# Tuning a nanobody interface against a DUF1064 domain-containing protein

Target, a DUF1064 domain-containing protein: MDGYTFDSLSEARRYGELKIEELAGNISALKVHPRFCLDVNGVHVCDYEADFTYCRNGRFVVEDVKSTATVTRLYRVKKKLMLAVLGITIQEVYGT

Starting nanobody (VHH): EVQLVESGGGLVQAGGSLRLSCVASGIGPNLYAMAWYRQPPGNERDWVATIANGNTFYADSVKGRFTVSRDNAKNTLYLQMNSLEPEDTATYYCWDQLRRIWGQGTLVTVSS

Predicted starting complex, target first:
Amino acid sequence: MDGYTFDSLSEARRYGELKIEELAGNISALKVHPRFCLDVNGVHVCDYEADFTYCRNGRFVVEDVKSTATVTRLYRVKKKLMLAVLGITIQEVYGT
Amino acid sequence: EVQLVESGGGLVQAGGSLRLSCVASGIGPNLYAMAWYRQPPGNERDWVATIANGNTFYADSVKGRFTVSRDNAKNTLYLQMNSLEPEDTATYYCWDQLRRIWGQGTLVTVSS
Repeated sequence: MDGYTFDSLSEARRYGELKIEELAGNISALKVHPRFCLDVNGVHVCDYEADFTYCRNGRFVVEDVKSTATVTRLYRVKKKLMLAVLGITIQEVYGT
Repeated sequence: EVQLVESGGGLVQAGGSLRLSCVASGIGPNLYAMAWYRQPPGNERDWVATIANGNTFYADSVKGRFTVSRDNAKNTLYLQMNSLEPEDTATYYCWDQLRRIWGQGTLVTVSS
């Protein structure tokens, strides 16, 4: 695959879908594996790495491709921190 | 209570530059996740840029021309706008992502 390794077939398939949408003009500013620092009162707690970010319908979207196996306890904590610290609700997309 | 006040808008010639400021009052020193949106005349409000804890994200239409930054000591969000085009004409709003609060907006008009 063009020199990239995705964490799963579902993520790779989702990337392909998003690229098609970007070429069609339905999304823009697509980024792969962007990182978010989760700091609380100046103390670094952890990082969260999203699968994708992009703009759709004039809105900034943070997306993670999930399966039942990847919705771990650690992920759930990071999802809560993304909301509590940054106000960002992650768009979860379940793969095949 | 938190309030956001934008300033720095105005009339500028195409190719010019402006720097917008958004000052947050009534909150602590951290503007963790902030964004700029703009509403062109007769159109919906569109995303421009986001800063989240030092990471920056830009709409394709402004990438390379606009820079978002933050000064936590002054509780201020900035948008440096260079190489302005008439299509950049809009009311610019800052957005506090955590608190879901809009500023009042500052008008930018770019004339040809």

Numbering runs sequentially along each chain and follows no antibody scheme. The site combines the target's strands around F36 and F60 with a helix that ends at L86 and leads into a loop at G87. The nanobody's CDR2 and framework W47 cover the strands, while CDR1 and CDR3 meet the helix end and loop. All structures and outcomes here are computational predictions, not laboratory measurements.

Each mutant is built on and compared with the current lead, initially the starting nanobody.

## CDR2 on the target's strands

F57E makes predicted binding much weaker. The nanobody's F57 lies against target K31, P34, F36 and F60, and with glutamate there is no reliably placed complex. A charge is probably a poor match for this largely nonpolar patch.

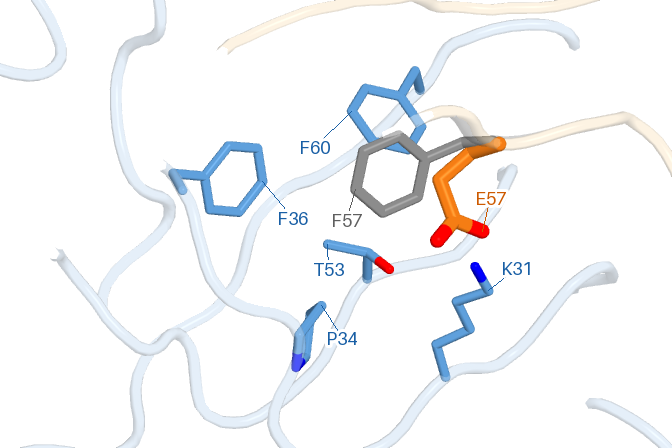
F57E overlaid on the lead's pose, with the old side chain gray, the new one orange, and target residues including K31, P34, F36 and F60 blue. Only one of the repeated predictions is pictured each time, with dashes for its possible hydrogen bonds; the description keeps to bonds found in a majority of the models.

F57V is expected to reduce affinity sharply. Valine is hydrophobic, yet the nanobody has no convincing placement. Its short, branched side chain presumably cannot span the patch that the ring covers.

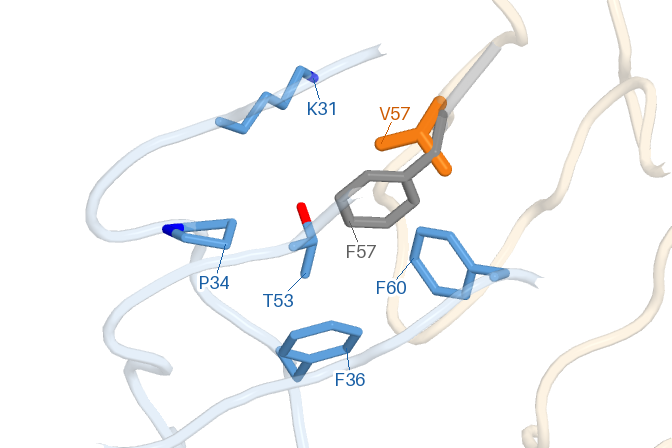
F57V overlaid on the lead's pose beside target K31, P34, F36 and F60.

With F57D, predicted binding is far weaker, and the binding mode becomes uncertain. Aspartate gives up the ring and would bring a carboxylate near target F36 and F60, likely at a cost in lost hydration.

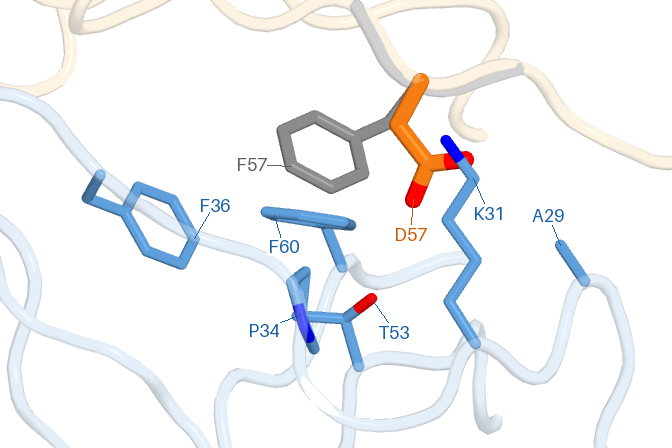
F57D overlaid on the lead's pose near target A29, K31, P34, F36 and F60.

F57L greatly lowers predicted affinity. Although leucine is large and nonpolar, it yields no dependable complex, suggesting that the patch needs phenylalanine's flat shape as well as its hydrophobicity. F57 stays.

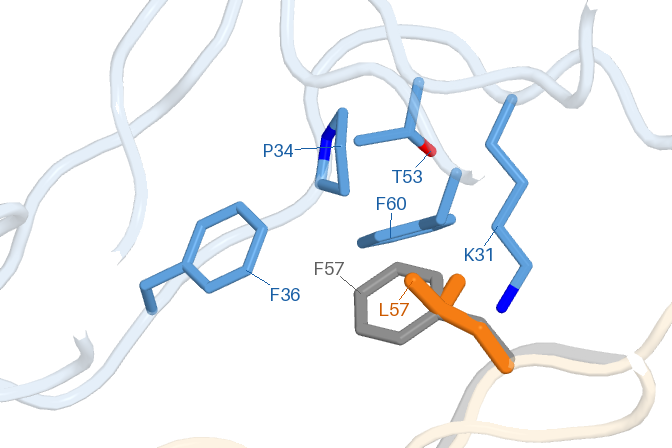
F57L overlaid on the lead's pose against target K31, P34, F36 and F60.

T50V leads to much weaker predicted binding. The nanobody's T50 rests against target F60, and the mutant has no trustworthy pose. Valine is nearly the same shape as threonine, so the hydroxyl may matter, though the packing contact does not explain how.

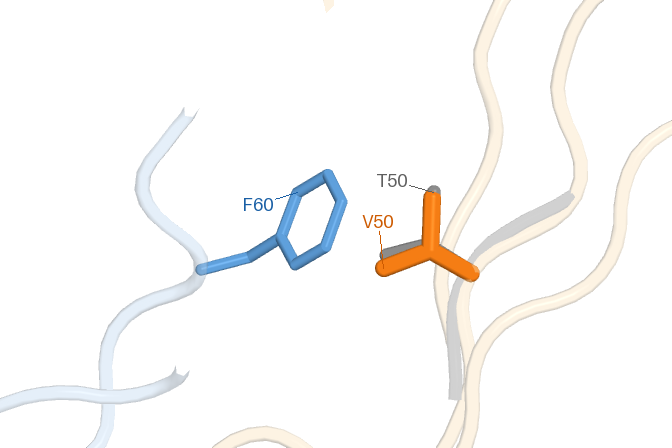
T50V overlaid on the lead's pose next to target F60.

For T50G, expected affinity falls steeply, and the docking is unresolved. Glycine removes the side chain that meets target F60 and may also loosen the base of CDR2. T50 is retained.

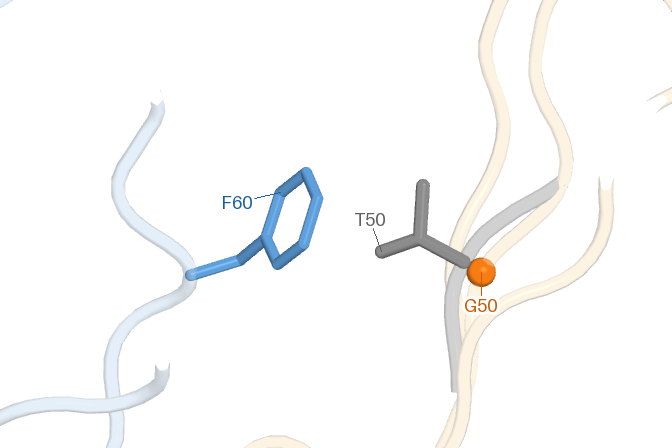
T50G overlaid on the lead's pose next to target F60.

N55S makes predicted binding stronger. Serine keeps asparagine's hydrogen bond to the backbone of target R35, and over in CDR3, L98 gains contact with target G87. The shorter side chain may make the same bond with less strain or less loss of freedom. This mutant becomes the current lead.

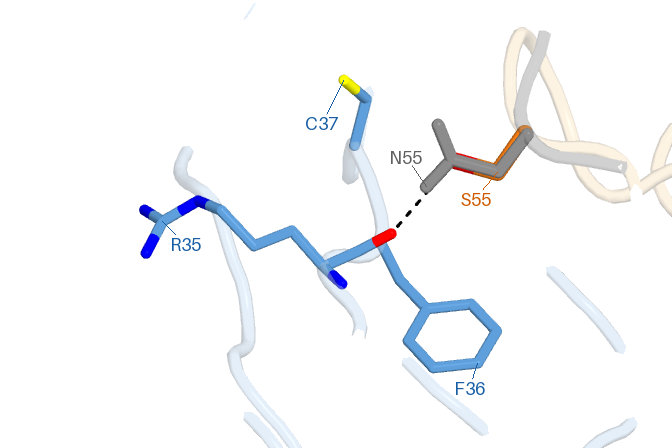
N55S beside target R35, F36 and C37.

## CDR1, CDR3 and the helix end

Together, Y32G, T50I and L98A are expected to reduce affinity greatly. In the lead, these positions touch target V85, F60 and G87, respectively, but the mutant cannot be placed with confidence. The earlier results at position 50 make T50I a suspect, though no single mutation can be blamed.

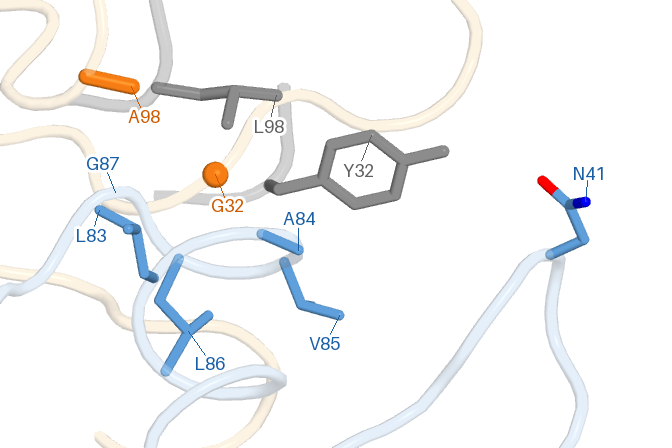
L98A and Y32G from the triple mutant, with target N41 and L83 through G87.

L98A alone gives weaker predicted binding. Leucine sits against target G87, whereas alanine only grazes V85, L86 and G87. The nanobody's R100 also loses its hydrogen bond to the G87 backbone, while its T56 gains a backbone hydrogen bond to target K31. A longer side chain at 98 may help seat CDR3.

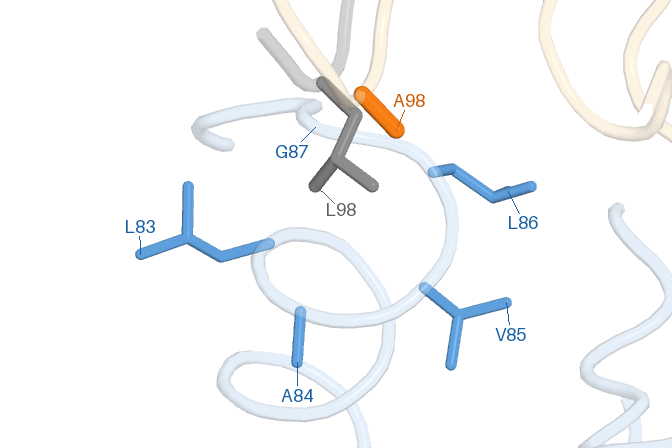
L98A facing target L83 through G87.

Predicted binding with L98I is much weaker. The lead's contact with target G87 gives way to an uncertain pose. Isoleucine matches leucine in size but branches closer to the backbone, which could crowd the interface or distort CDR3. The lead keeps L98.

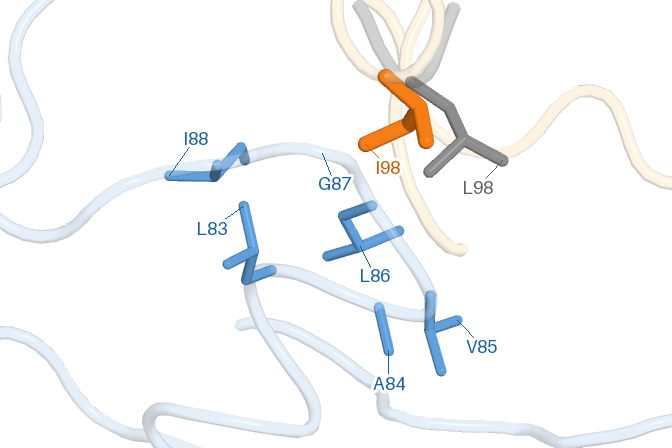
L98I overlaid on the lead's pose by target L83 through I88.

A33S is expected to enhance affinity. Serine preserves alanine's packing against target L86 and adds a hydrogen bond to that residue's backbone. Helix ends often expose unpaired backbone groups, and a small hydroxyl seems well suited to reaching one. A33S joins N55S in the current lead.

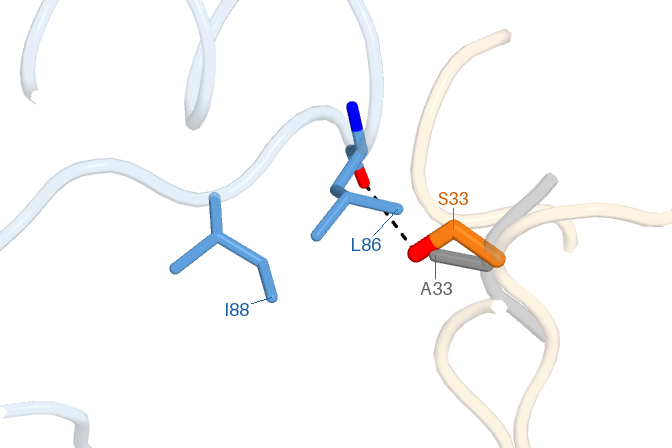
A33S beside target L86 and I88.

Combining Y32I, N53K and L98R strengthens predicted binding. The lead's Y32 lies against target D39 and V85, while isoleucine only brushes V85. N53 hydrogen-bonds to target D39 and the C37 backbone, whereas lysine packs against C37 and forms a salt bridge with D39.

At position 98, arginine keeps leucine's contacts with target L86 and G87, adds V85, and hydrogen-bonds to the A84 backbone. A positive group generally suits the exposed carbonyls at a helix's C-terminal end. The nanobody's Q97 does lose its hydrogen bond to the target's G87 backbone. The new interactions plausibly outweigh the losses, but their contributions cannot be separated, and all three mutations carry forward.

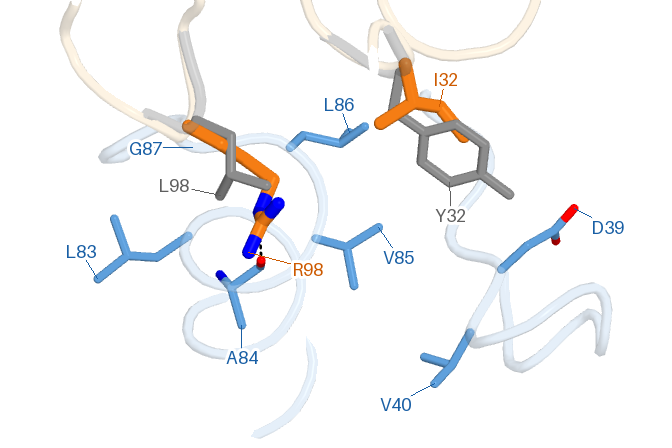
L98R and Y32I from the triple mutant, with target D39, V40 and L83 through G87.

## The aromatic patch and the CDR1 rim

The mutant carrying K53P, F57L and R98A has far weaker predicted binding and no credible pose. It removes the lysine that pairs with target D39, the ring on the aromatic patch and the arginine that reaches target A84. F57L is damaging alone in the starting design, so it may be enough to account for this.

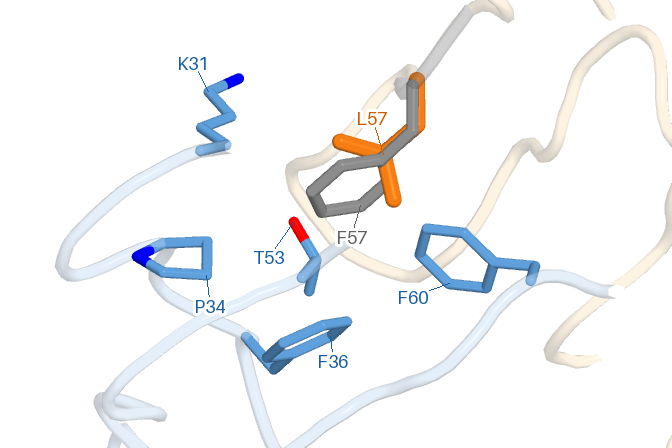
F57L from the triple mutant, overlaid on the lead's pose by target K31, P34, F36 and F60.

G28N leaves predicted affinity about the same. Neither residue at this CDR1 position makes a persistent contact with the target, which likely explains the tolerance. The lead keeps glycine.

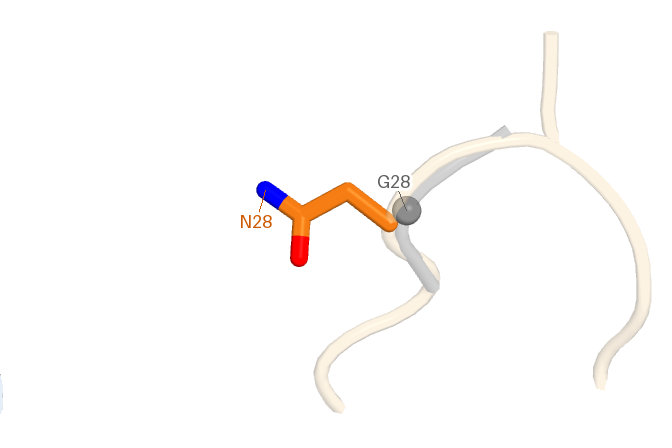
G28N, with no target residue close enough to be drawn.

With I32V, predicted binding is essentially unchanged. Isoleucine skims target V85, and valine makes similarly marginal contact with V85 and L86. There seems to be little packing to lose, and I32 stays.

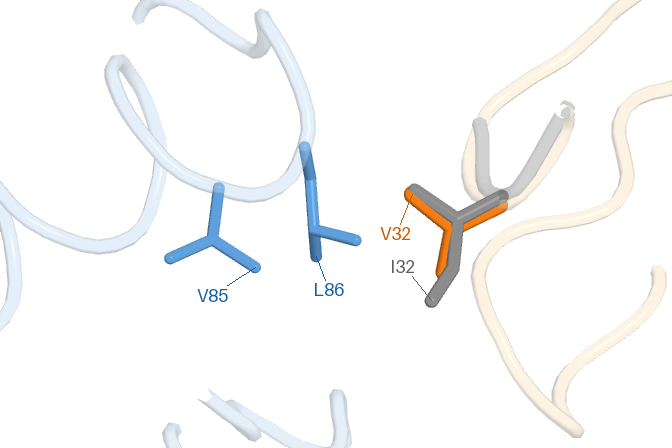
I32V near target V85 and L86.

T50R is expected to reduce affinity severely. Threonine fits against target F60, while arginine produces no well-defined complex. A long, charged side chain is probably hard to accommodate there. Taken with valine and glycine, this suggests a need for threonine's particular size and polarity.

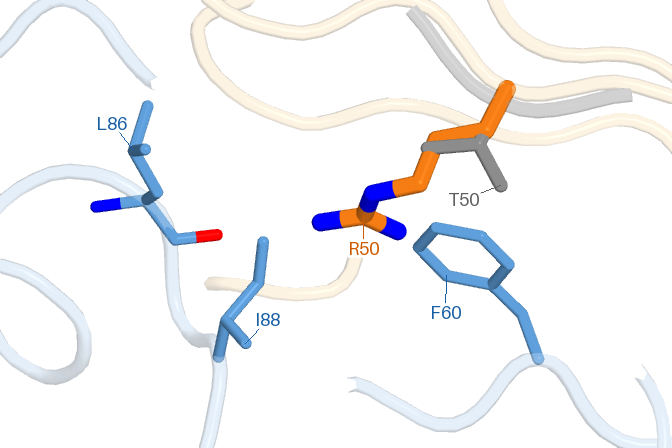
T50R overlaid on the lead's pose among target F60, L86 and I88.

S33V, K53L and F57L together make predicted binding much weaker, leaving the nanobody's placement in doubt. The hydroxyl that bonds to target L86, the charge that pairs with D39 and the ring against F36 and F60 all disappear. With F57L present, this says little about the other two mutations individually.

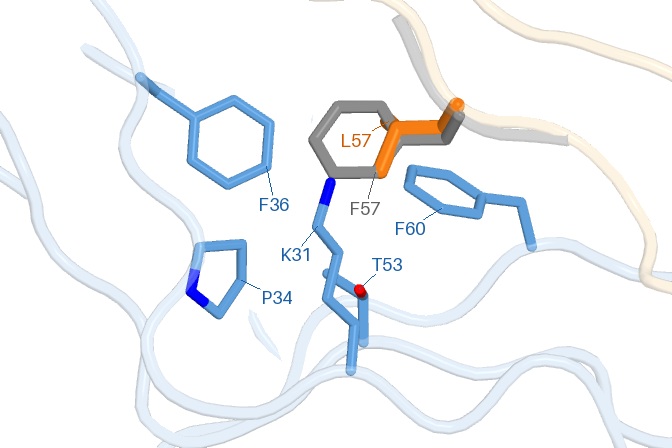
F57L from this combination, overlaid on the lead's pose near target K31, P34, F36 and F60.

For I32N, A52V and F57Y combined, predicted affinity is far lower. Much of the packing survives: Y57 covers the same patch as phenylalanine, and V52 meets target F36 and L86 as alanine does. Position 32 shifts its faint contact from target V85 to L86.

Elsewhere, the nanobody's S55 loses its hydrogen bond to target R35 and its R98 loses contact with L86, although its W47 gains contact with A29. Extra bulk at 52 or 57 may nudge the loops out of position, but neither mutation is tested alone.

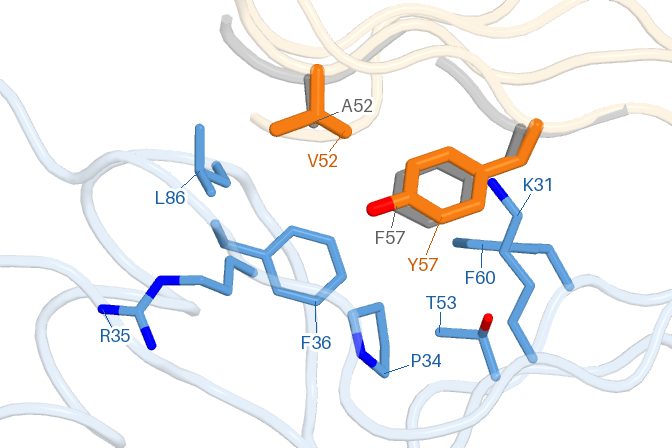
F57Y and A52V from the triple mutant, with target residues including P34, R35, F36, F60 and L86.

S55G weakens predicted binding greatly. The hydroxyl that serine offers the backbone of target R35 is gone, and no reliable pose emerges. Both asparagine and serine make that hydrogen bond, so it may anchor CDR2, although glycine's flexibility could also contribute. S55 stays.

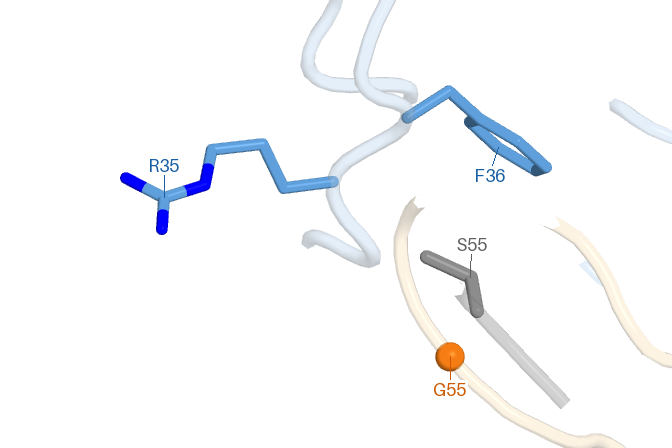
S55G beside target R35 and F36.

## The interface as a whole

The best design carries Y32I, A33S, N53K, N55S and L98R. Its interface is confidently modelled, and its predicted binding is much stronger than the starting nanobody's.

Final sequence: EVQLVESGGGLVQAGGSLRLSCVASGIGPNLISMAWYRQPPGNERDWVATIAKGSTFYADSVKGRFTVSRDNAKNTLYLQMNSLEPEDTATYYCWDQRRRIWGQGTLVTVSS

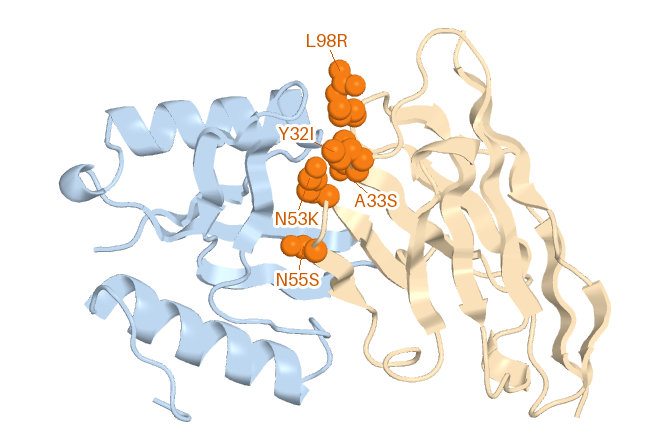
The whole final complex, with the target pale blue, the nanobody pale orange and the side chains that differ from the start as orange spheres.

Over the target's strands, the predictions favor a closely fitted CDR2. That means phenylalanine at 57 against target K31, P34, F36 and F60, threonine at 50 against F60, and a small hydrogen-bonding residue at 55 for the R35 backbone. The best design also keeps a compact A52 and has K53 paired with target D39. Framework W47 and D60 contact the target around G58 and A29, respectively, but neither is varied, so the effect of the like charges on D60 and nearby target E22 is unknown.

At the helix end, the predictions favor side chains that pack while bonding to the target's backbone. Serine at 33 does this with L86, and arginine at 98 does it around A84 through G87, though R98 and K53 are supported only as part of a combination. The nanobody's Q97 and R100 add contacts at the target's G87 loop. Positions 28 and 32 appear more forgiving.

The changes to avoid, going by these predictions, are acidic or aliphatic replacements for F57, substitutions at T50, glycine at 55, and alanine or isoleucine at 98. Added bulk at 52 and 57 together also calls for caution.